# Side-chain substitutions in a minibinder against ribosomal protein uL23

The starting design was a 66-residue helical minibinder, modelled against the bacterial large ribosomal subunit protein uL23. Its first helix lay along the target and made most of the contacts, with support from the second.

Target sequence: MKKYVSDIIVKPLITEQIASMNRDNCYVFEVKPDSTKNEIRDAIQKFFKVKVKNVRTSTKPGKSVSSKGGRPTGRTKKQKKAFITLKEGKIELI

Starting binder sequence: SEEIRHLRVRAYFYRMMLEQVEDLIERLKRDGGASPEKIRNAERLRRAARRKAREAEEEVEEAENQ

Structure prediction before any mutation:
């Protein structure tokens, strides 16, 4: 089954490093935890029409969720980040 | 259609970027340790994100009305 970009990429992420404009061609996305680097590369290249040089990923465990009373009521899902370095092209706003 | 789906995802990404930039600006101003240059860069990014989100949403509306 062919996956669409929304099946792989959750959303772009904005960091202070990106806001400072110190890292050209490096972009961060939240991705589905079960995504592979190849799937992420393909989704980014196809959706944004760019060429990807490198993909790094980092996974964080889910966080506890508090209700109004401050008591934990559950856990969030795992969060996986993809750090994309582009070979050619730019992703505007990221 | 695939085109409309593509446009909707694109609009969603810009909307999410705008939200995150707004949250970043609030944090930078609240924490008091951020340089004025960082805040100015974040505000420039907010303006660009807002423009892109509006443009993307207009494209979705146009495509849906055809």
């Amino acid at each position: 089954m062919k996956k669409y970009v929304s099946d792989i990429i959750v959303k772009p992420l904005i960091t202070e490093q990106i806001a400072s404009m110190n890292r050209d061609n490096c972009y961060v996305f939240e991705v589905k935890p079960d995504s592979t680097k190849n799937e992420i590369r393909d989704a980014i290249q196809k959706f944004f029409k760019v060429k990807v040089k490198n993909v790094r990923t980092s996974t964080k465990p889910g966080k506890s969720v508090s209700s109004k009373g401050g008591r934990p009521t559950g856990r969030t899902k795992k969060q996986k980040k993809a750090f994309i370095t582009l070979k050619e092209g730019k992703i505007e706003l990221i | 259609s695939e085109e409309i789906r593509h446009l909707r995802v694109r609009a969603y990404f810009y909307r999410m970027m705008l939200e995150q930039v707004e949250d970043l600006i609030e944090r930078l101003k609240r924490d008091g340790g951020a340089s004025p240059e960082k805040i100015r860069n974040a505000e420039r990014l907010r303006r660009a994100a807002r423009r892109k989100a509006r443009e993307a949403e207009e494209e979705v509306e146009e495509a849906e009305n055809q």

Near the start of helix 1, binder R5, H6 and V9 gathered around target Y4 and F47. In the middle, binder F13 sat among target I9, K11, P12, F47 and F48, while binder M17 covered target P12, I14, L93 and I94. Farther along, binder Q20 hydrogen-bonded to the target backbone. From helix 2, binder K38 and K52 formed salt bridges with target E16 and E92, respectively.

All structures here were computed, and each effect on binding was judged from a prediction model's assessment of the interface rather than measured.

Variant 1. R5→D and H6→F were made together in helix 1. R5 had rested against target Y4, while H6 had made a backbone hydrogen bond with that tyrosine and touched target F47. The variant scored below the starting design, which remained the working design. The binder could not be placed reliably, so its new contacts were unknown. Either the charge reversal or the loss of a polar side chain at position 6 may have been responsible.

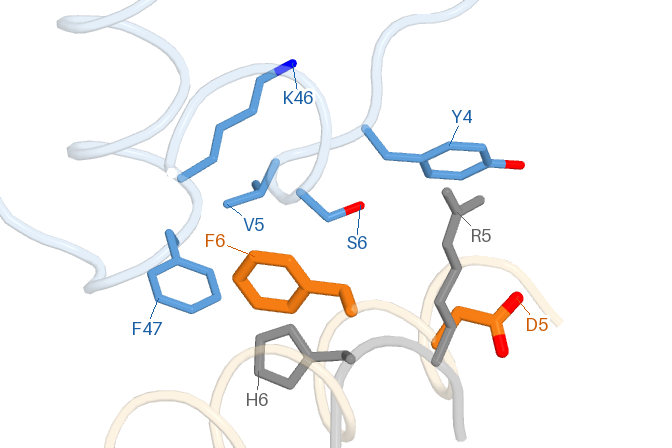
R5→D and H6→F near target Y4, K46 and F47, with old side chains in gray, new ones in orange and target residues in blue. These views use one predicted model apiece and draw its polar contacts as dashes; some don't hold up in repeat predictions, and the text doesn't count them.

Variant 2. F13→H replaced the ring nestled beside target P12, F47 and F48, and Q20→M replaced the amide bonded to the backbone of target P12 and I14. Predicted binding was far weaker, and no dependable arrangement emerged. Histidine is smaller and more polar than phenylalanine, and methionine cannot reproduce an amide's hydrogen bonds, so both could have contributed.

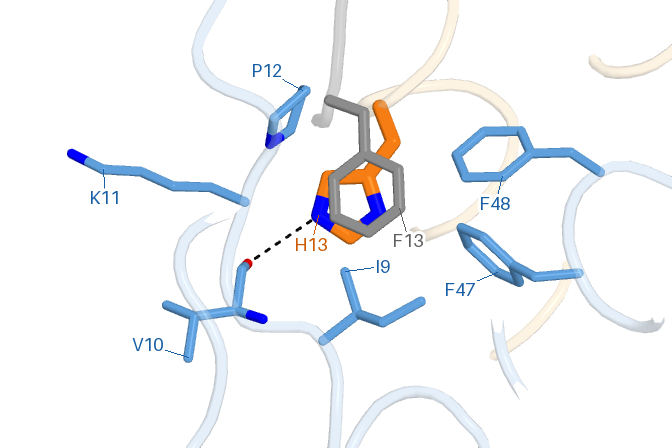
F13→H among target I9, K11, P12, F47 and F48.

Variant 3. Q20→N kept the amide but shortened its side chain. Glutamine had bonded to the backbone of target P12 and I14 and lain against target L13 and I14. The modelled interaction got weaker. Asparagine retained only the bond to target P12, suggesting that this site needed glutamine's reach as well as its chemistry.

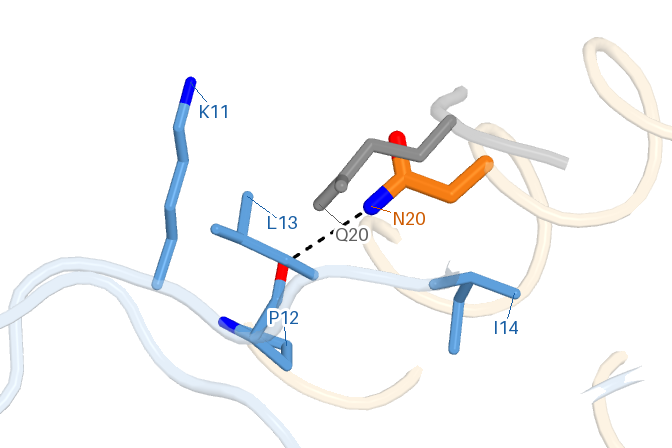
Q20→N beside target P12, L13 and I14.

Variant 4. V9→I added a carbon to a helix 1 residue that touched target Y4 and F47. Predicted affinity was essentially unchanged, and valine stayed. Isoleucine also reached target V5 and S6, while binder K52 lost its packing against target E92. The wider local contact brought no evident net benefit.

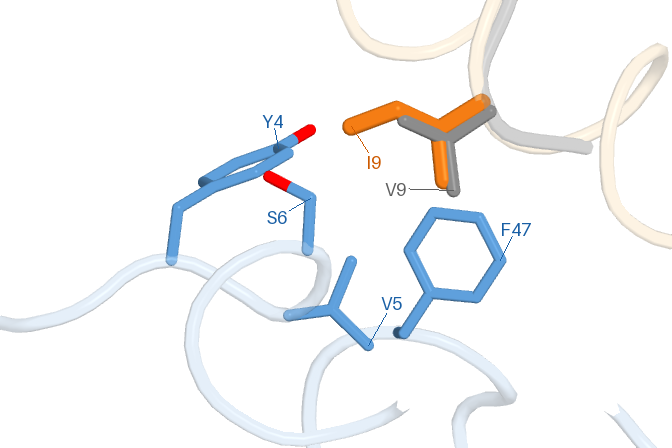
V9→I near target Y4, V5, S6 and F47.

Variant 5. V9→W enlarged the residue beside target Y4 and F47, and K52→H replaced the helix 2 lysine paired with target E92. The variant scored level with the working design and was not kept. Tryptophan touched target V5, S6, I9 and F47 and bonded to the I9 backbone. Histidine bonded to the backbone of target E92 and met target L93. Binder R5 and H6 lost contacts with target Y4, possibly offsetting these gains.

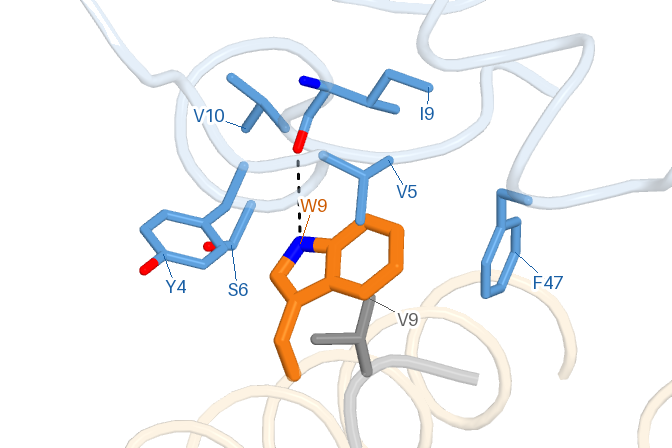
V9→W beside target Y4, V5, S6, I9 and F47.

Variant 6. H6→L put a nonpolar side chain where histidine had touched target F47 and made a backbone hydrogen bond with target Y4. This was a poorer predicted binder, with no trustworthy placement. Together with variant 1, it suggested that position 6 needed hydrogen-bonding ability more than hydrophobic surface.

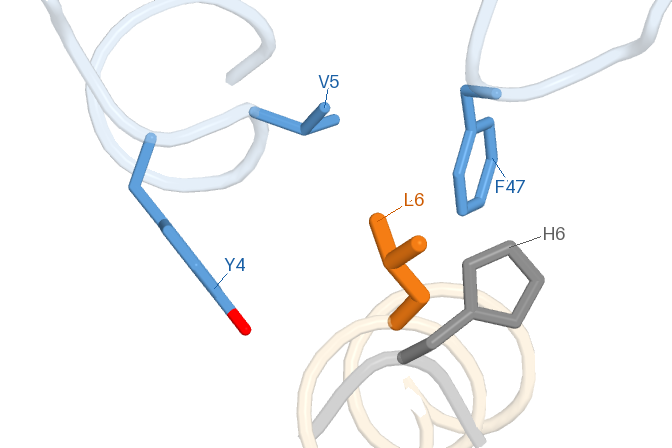
H6→L near target Y4, V5 and F47.

Variant 7. R5→H exchanged the long arginine lying against target Y4 for a compact ring. Predicted affinity was lower, and the binder's position became uncertain. Arginine's contact with the tyrosine may have helped secure this end of the helix, at least in the starting interface.

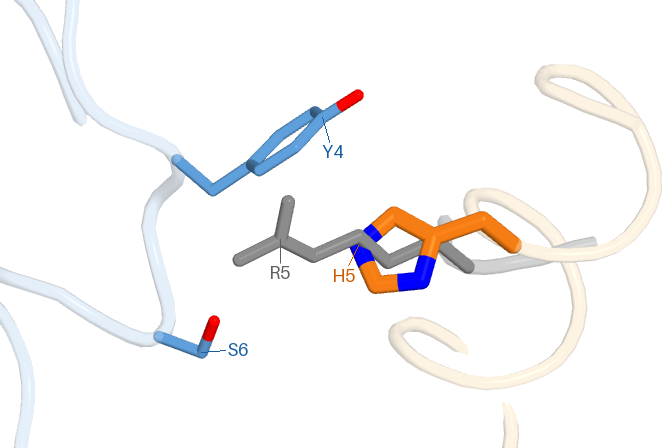
R5→H beside target Y4 and S6.

Variant 8. V9→L altered the side chain against target Y4 and F47, while K52→I removed the charge paired with target E92. The variant scored far below the working design and gave no reliable geometry. The contacts did not explain so large a drop, since variant 5 had tolerated both a bulkier position 9 and the loss of that salt bridge.

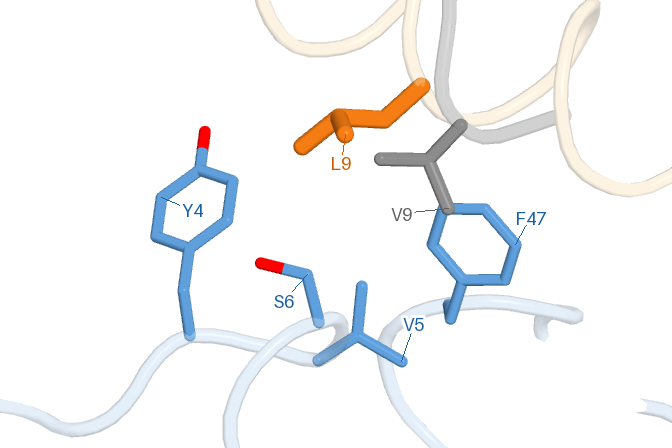
V9→L among target Y4, V5, S6 and F47.

Variant 9. V9→A trimmed the residue touching target Y4 and F47. It came with L24→Y, farther along helix 1, where leucine had only grazed target I14, T15, E16 and A19. Predicted binding was weaker, with no convincing placement. Lost packing at position 9 or crowding at position 24 could each have accounted for it.

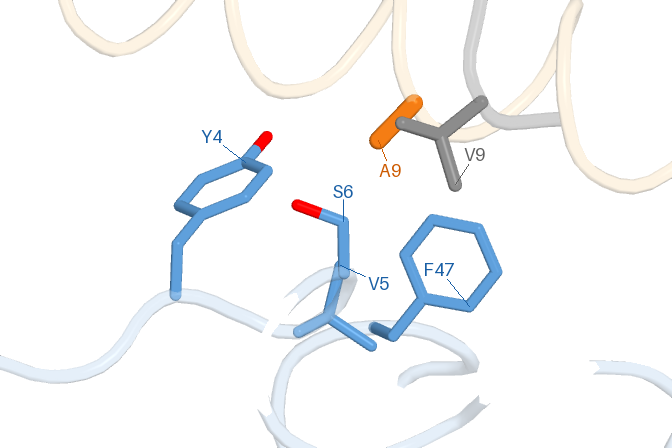
V9→A near target Y4, V5, S6 and F47.

Variant 10. R10→M replaced a helix 1 arginine that had only brushed target F47. The modelled interaction got stronger, and this became the working design. Methionine settled against that ring, and binder V9 gained contact with target V5, although binder K52 lost its salt bridge to target E92. A flexible, uncharged side chain probably suited this aromatic surface better.

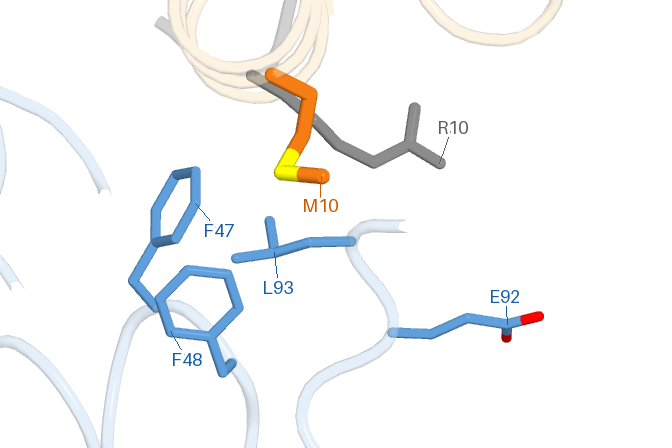
R10→M with target F47, F48, E92 and L93.

Variant 11. H6→N changed a residue that now touched only target F47, and F13→W enlarged the ring among target I9, K11, P12, F47 and F48. The result was a better predicted binder, and both substitutions were carried forward. Asparagine kept the contact with target F47 and hydrogen-bonded to target Y4, as binder R5 now did too. Tryptophan kept phenylalanine's neighbours, reached target V5 and bonded to the backbone of target V10. Both combined packing with hydrogen bonding, so either could have supplied the gain.

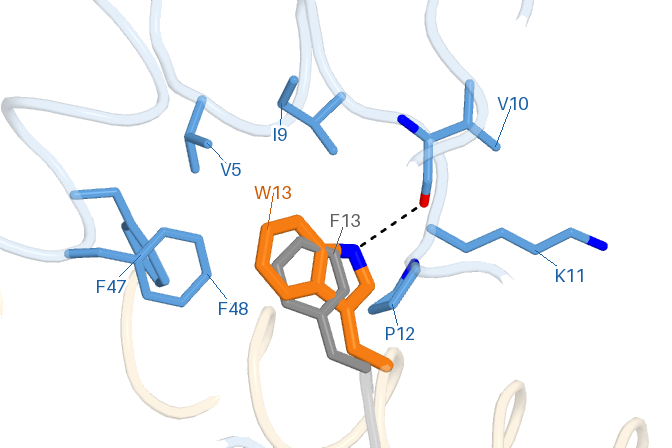
F13→W among target V5, I9, V10, P12, F47 and F48.

Variant 12. N6→D introduced a negative charge where asparagine had bonded to target Y4 and touched target F47. Predicted affinity held steady, and asparagine was retained. Aspartate made the same contacts, implying that a short hydrogen-bond acceptor mattered more here than charge.

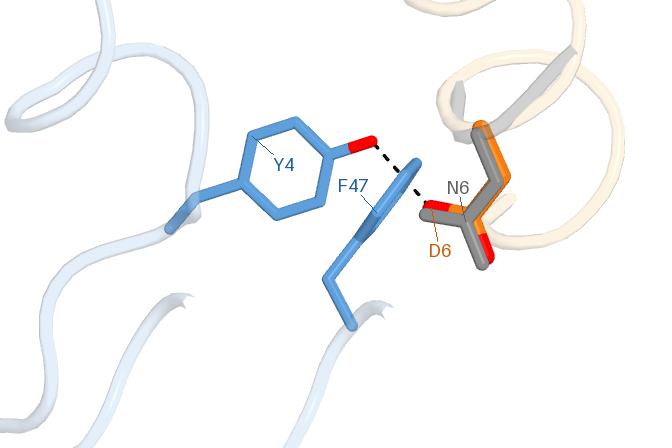
N6→D beside target Y4 and F47.

Variant 13. W13→Y replaced the ring that spanned the pocket around target V5, P12 and F48 and bonded to the backbone of target V10. The variant scored below the working design. Tyrosine bonded to the backbone of target I9 instead and no longer reached target V5 or F48. A hydrogen bond apparently could not make up for tryptophan's broader surface.

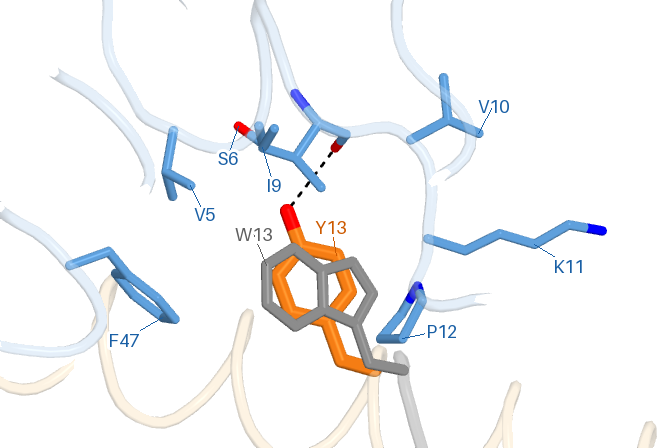
W13→Y among target V5, I9, V10, P12 and F47.

Variant 14. M16→D and V21→M changed helix 1 residues that had rested on target K11 and I14, respectively. Predicted binding was about the same, and neither was adopted. Aspartate formed a salt bridge with target K11, and the new methionine reached target I18 and I94. Charged groups give up favorable contact with water when they pair, which may be why the bridge brought no evident gain.

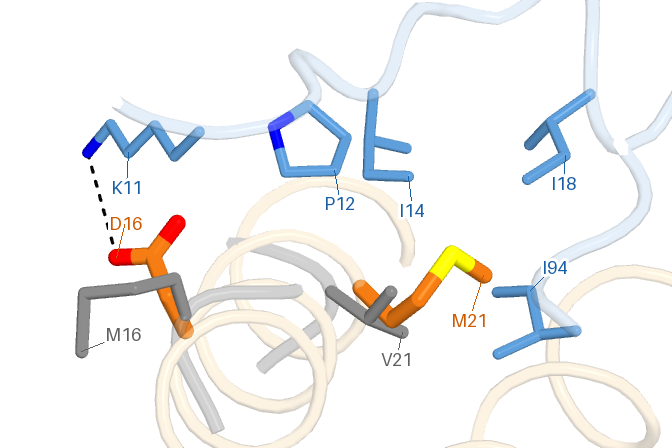
M16→D and V21→M near target K11, I14, I18 and I94.

Variant 15. Y14→A removed a helix 1 ring that had touched target L93 and I94 and bonded to the L93 backbone. N41→W enlarged a helix 2 residue that had scarcely reached target A19 and M21. The variant scored alongside the working design, which stayed in place. Alanine made no lasting contact, while tryptophan lay against target A19 and bonded to its backbone. A loss on one helix may have balanced a gain on the other.

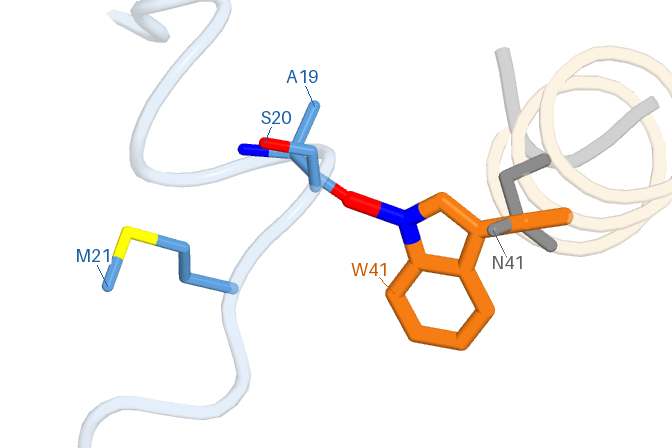
N41→W beside target A19, S20 and M21.

Variant 16. R5→H was paired with K52→R. R5 had leaned on target Y4 and made a backbone hydrogen bond with it, while K52 now only skimmed target L93. The modelled interaction was about as strong as before, and the pair was set aside. Histidine touched target Y4 and bonded to target S6, and the new arginine met target I94. Binder N6 and V9 lost their hold on target Y4, suggesting an even trade.

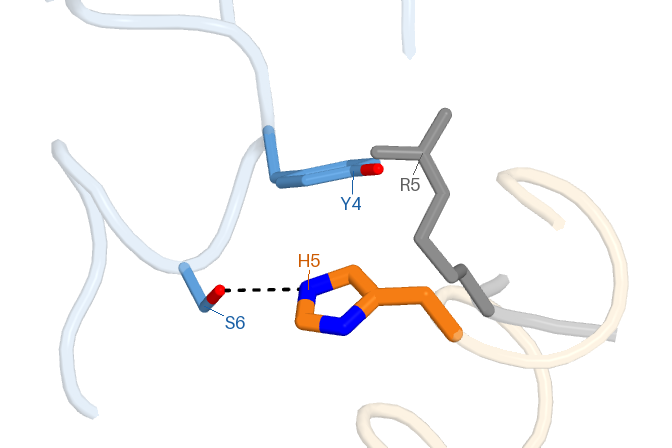
R5→H near target Y4 and S6.

Variant 17. L24→M in helix 1 and A49→I in helix 2 changed residues in marginal contact with target A19 and I94, respectively. Predicted affinity was higher, and both entered the working design. Methionine remained peripheral, whereas isoleucine fitted against target I14 and I94, and binder V21 lost contact with target I14. Filling hydrophobic space from position 49 was a plausible explanation, but neither substitution was tested alone.

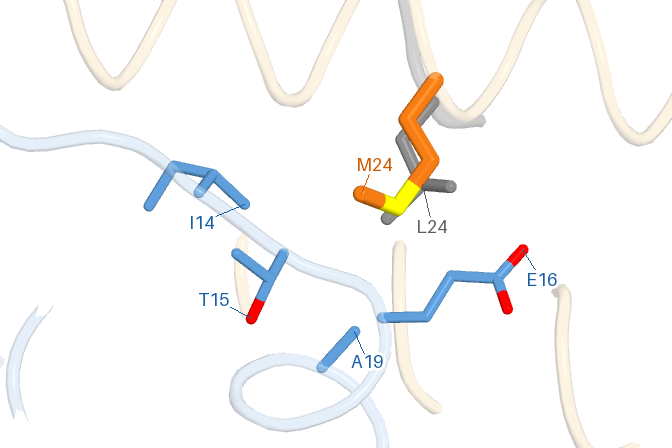
L24→M near target I14, T15, E16 and A19.

Variant 18. R5→H was made alone in the updated working design, where arginine still had its packing and backbone hydrogen bond with target Y4. Predicted binding hardly moved, and arginine stayed. Histidine touched target Y4 and bonded to target S6, and binder E2 paired with target K46, but binder N6 and V9 let go of the tyrosine. The contrast with variant 7 suggested that the intervening substitutions had made arginine less important.

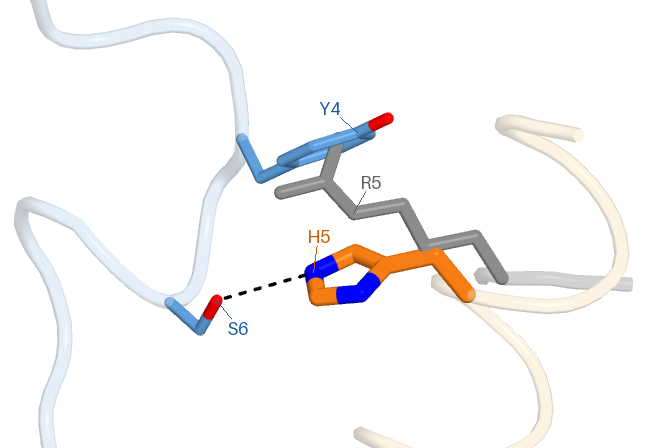
R5→H with target Y4 and S6.

Variant 19. R5→H, again replacing the arginine against target Y4, was combined with M16→S, which shortened the residue resting on target K11. Predicted affinity was similar, and the working design was unchanged. Histidine again gained a bond to target S6 as other contacts with target Y4 were lost. Serine still touched target K11, which, with variant 14, suggested that position 16 was permissive.

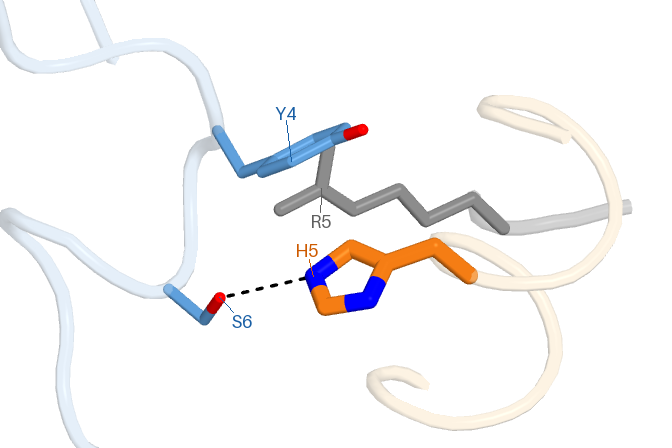
R5→H next to target Y4 and S6.

The best design overall was variant 17, carrying H6→N, R10→M, F13→W, L24→M and A49→I. It scored far above the starting design, and its interface was predicted with confidence.

Final binder sequence: SEEIRNLRVMAYWYRMMLEQVEDMIERLKRDGGASPEKIRNAERLRRAIRRKAREAEEEVEEAENQ

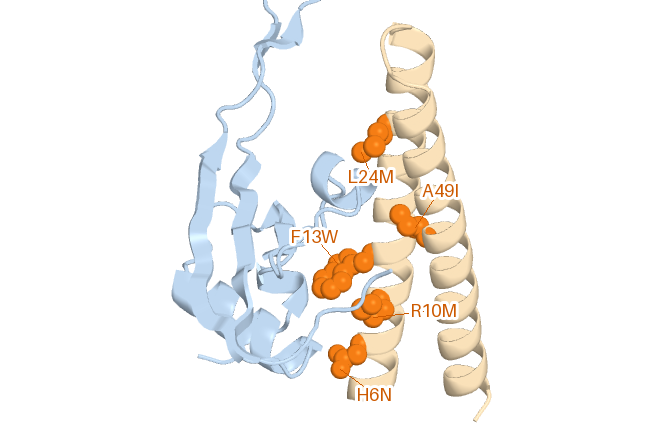
The whole final complex, with the target in pale blue, the binder in pale orange and side chains that differ from the start as orange spheres.

For this target, the predictions favored a hydrophobic centre flanked by hydrogen bonds. Binder position 13 did best with tryptophan, which filled the pocket beside target F47 and F48 and bonded to the backbone. Methionine at binder position 10 suited target F47, while binder M17, never varied, and I49, introduced with M24, covered target I14 and I94. On the flanks, the predictions favored asparagine or aspartate at binder position 6, facing target Y4, and glutamine at position 20, long enough to bond to both target P12 and I14.

The predictions disfavored nonpolar residues at binder position 6, smaller rings at 13 and a shortened amide at 20. Valine sufficed at binder position 9, position 16 accepted varied chemistry, and position 5 tolerated histidine only in the later designs. Variants that added salt bridges brought no clear gain in predicted affinity.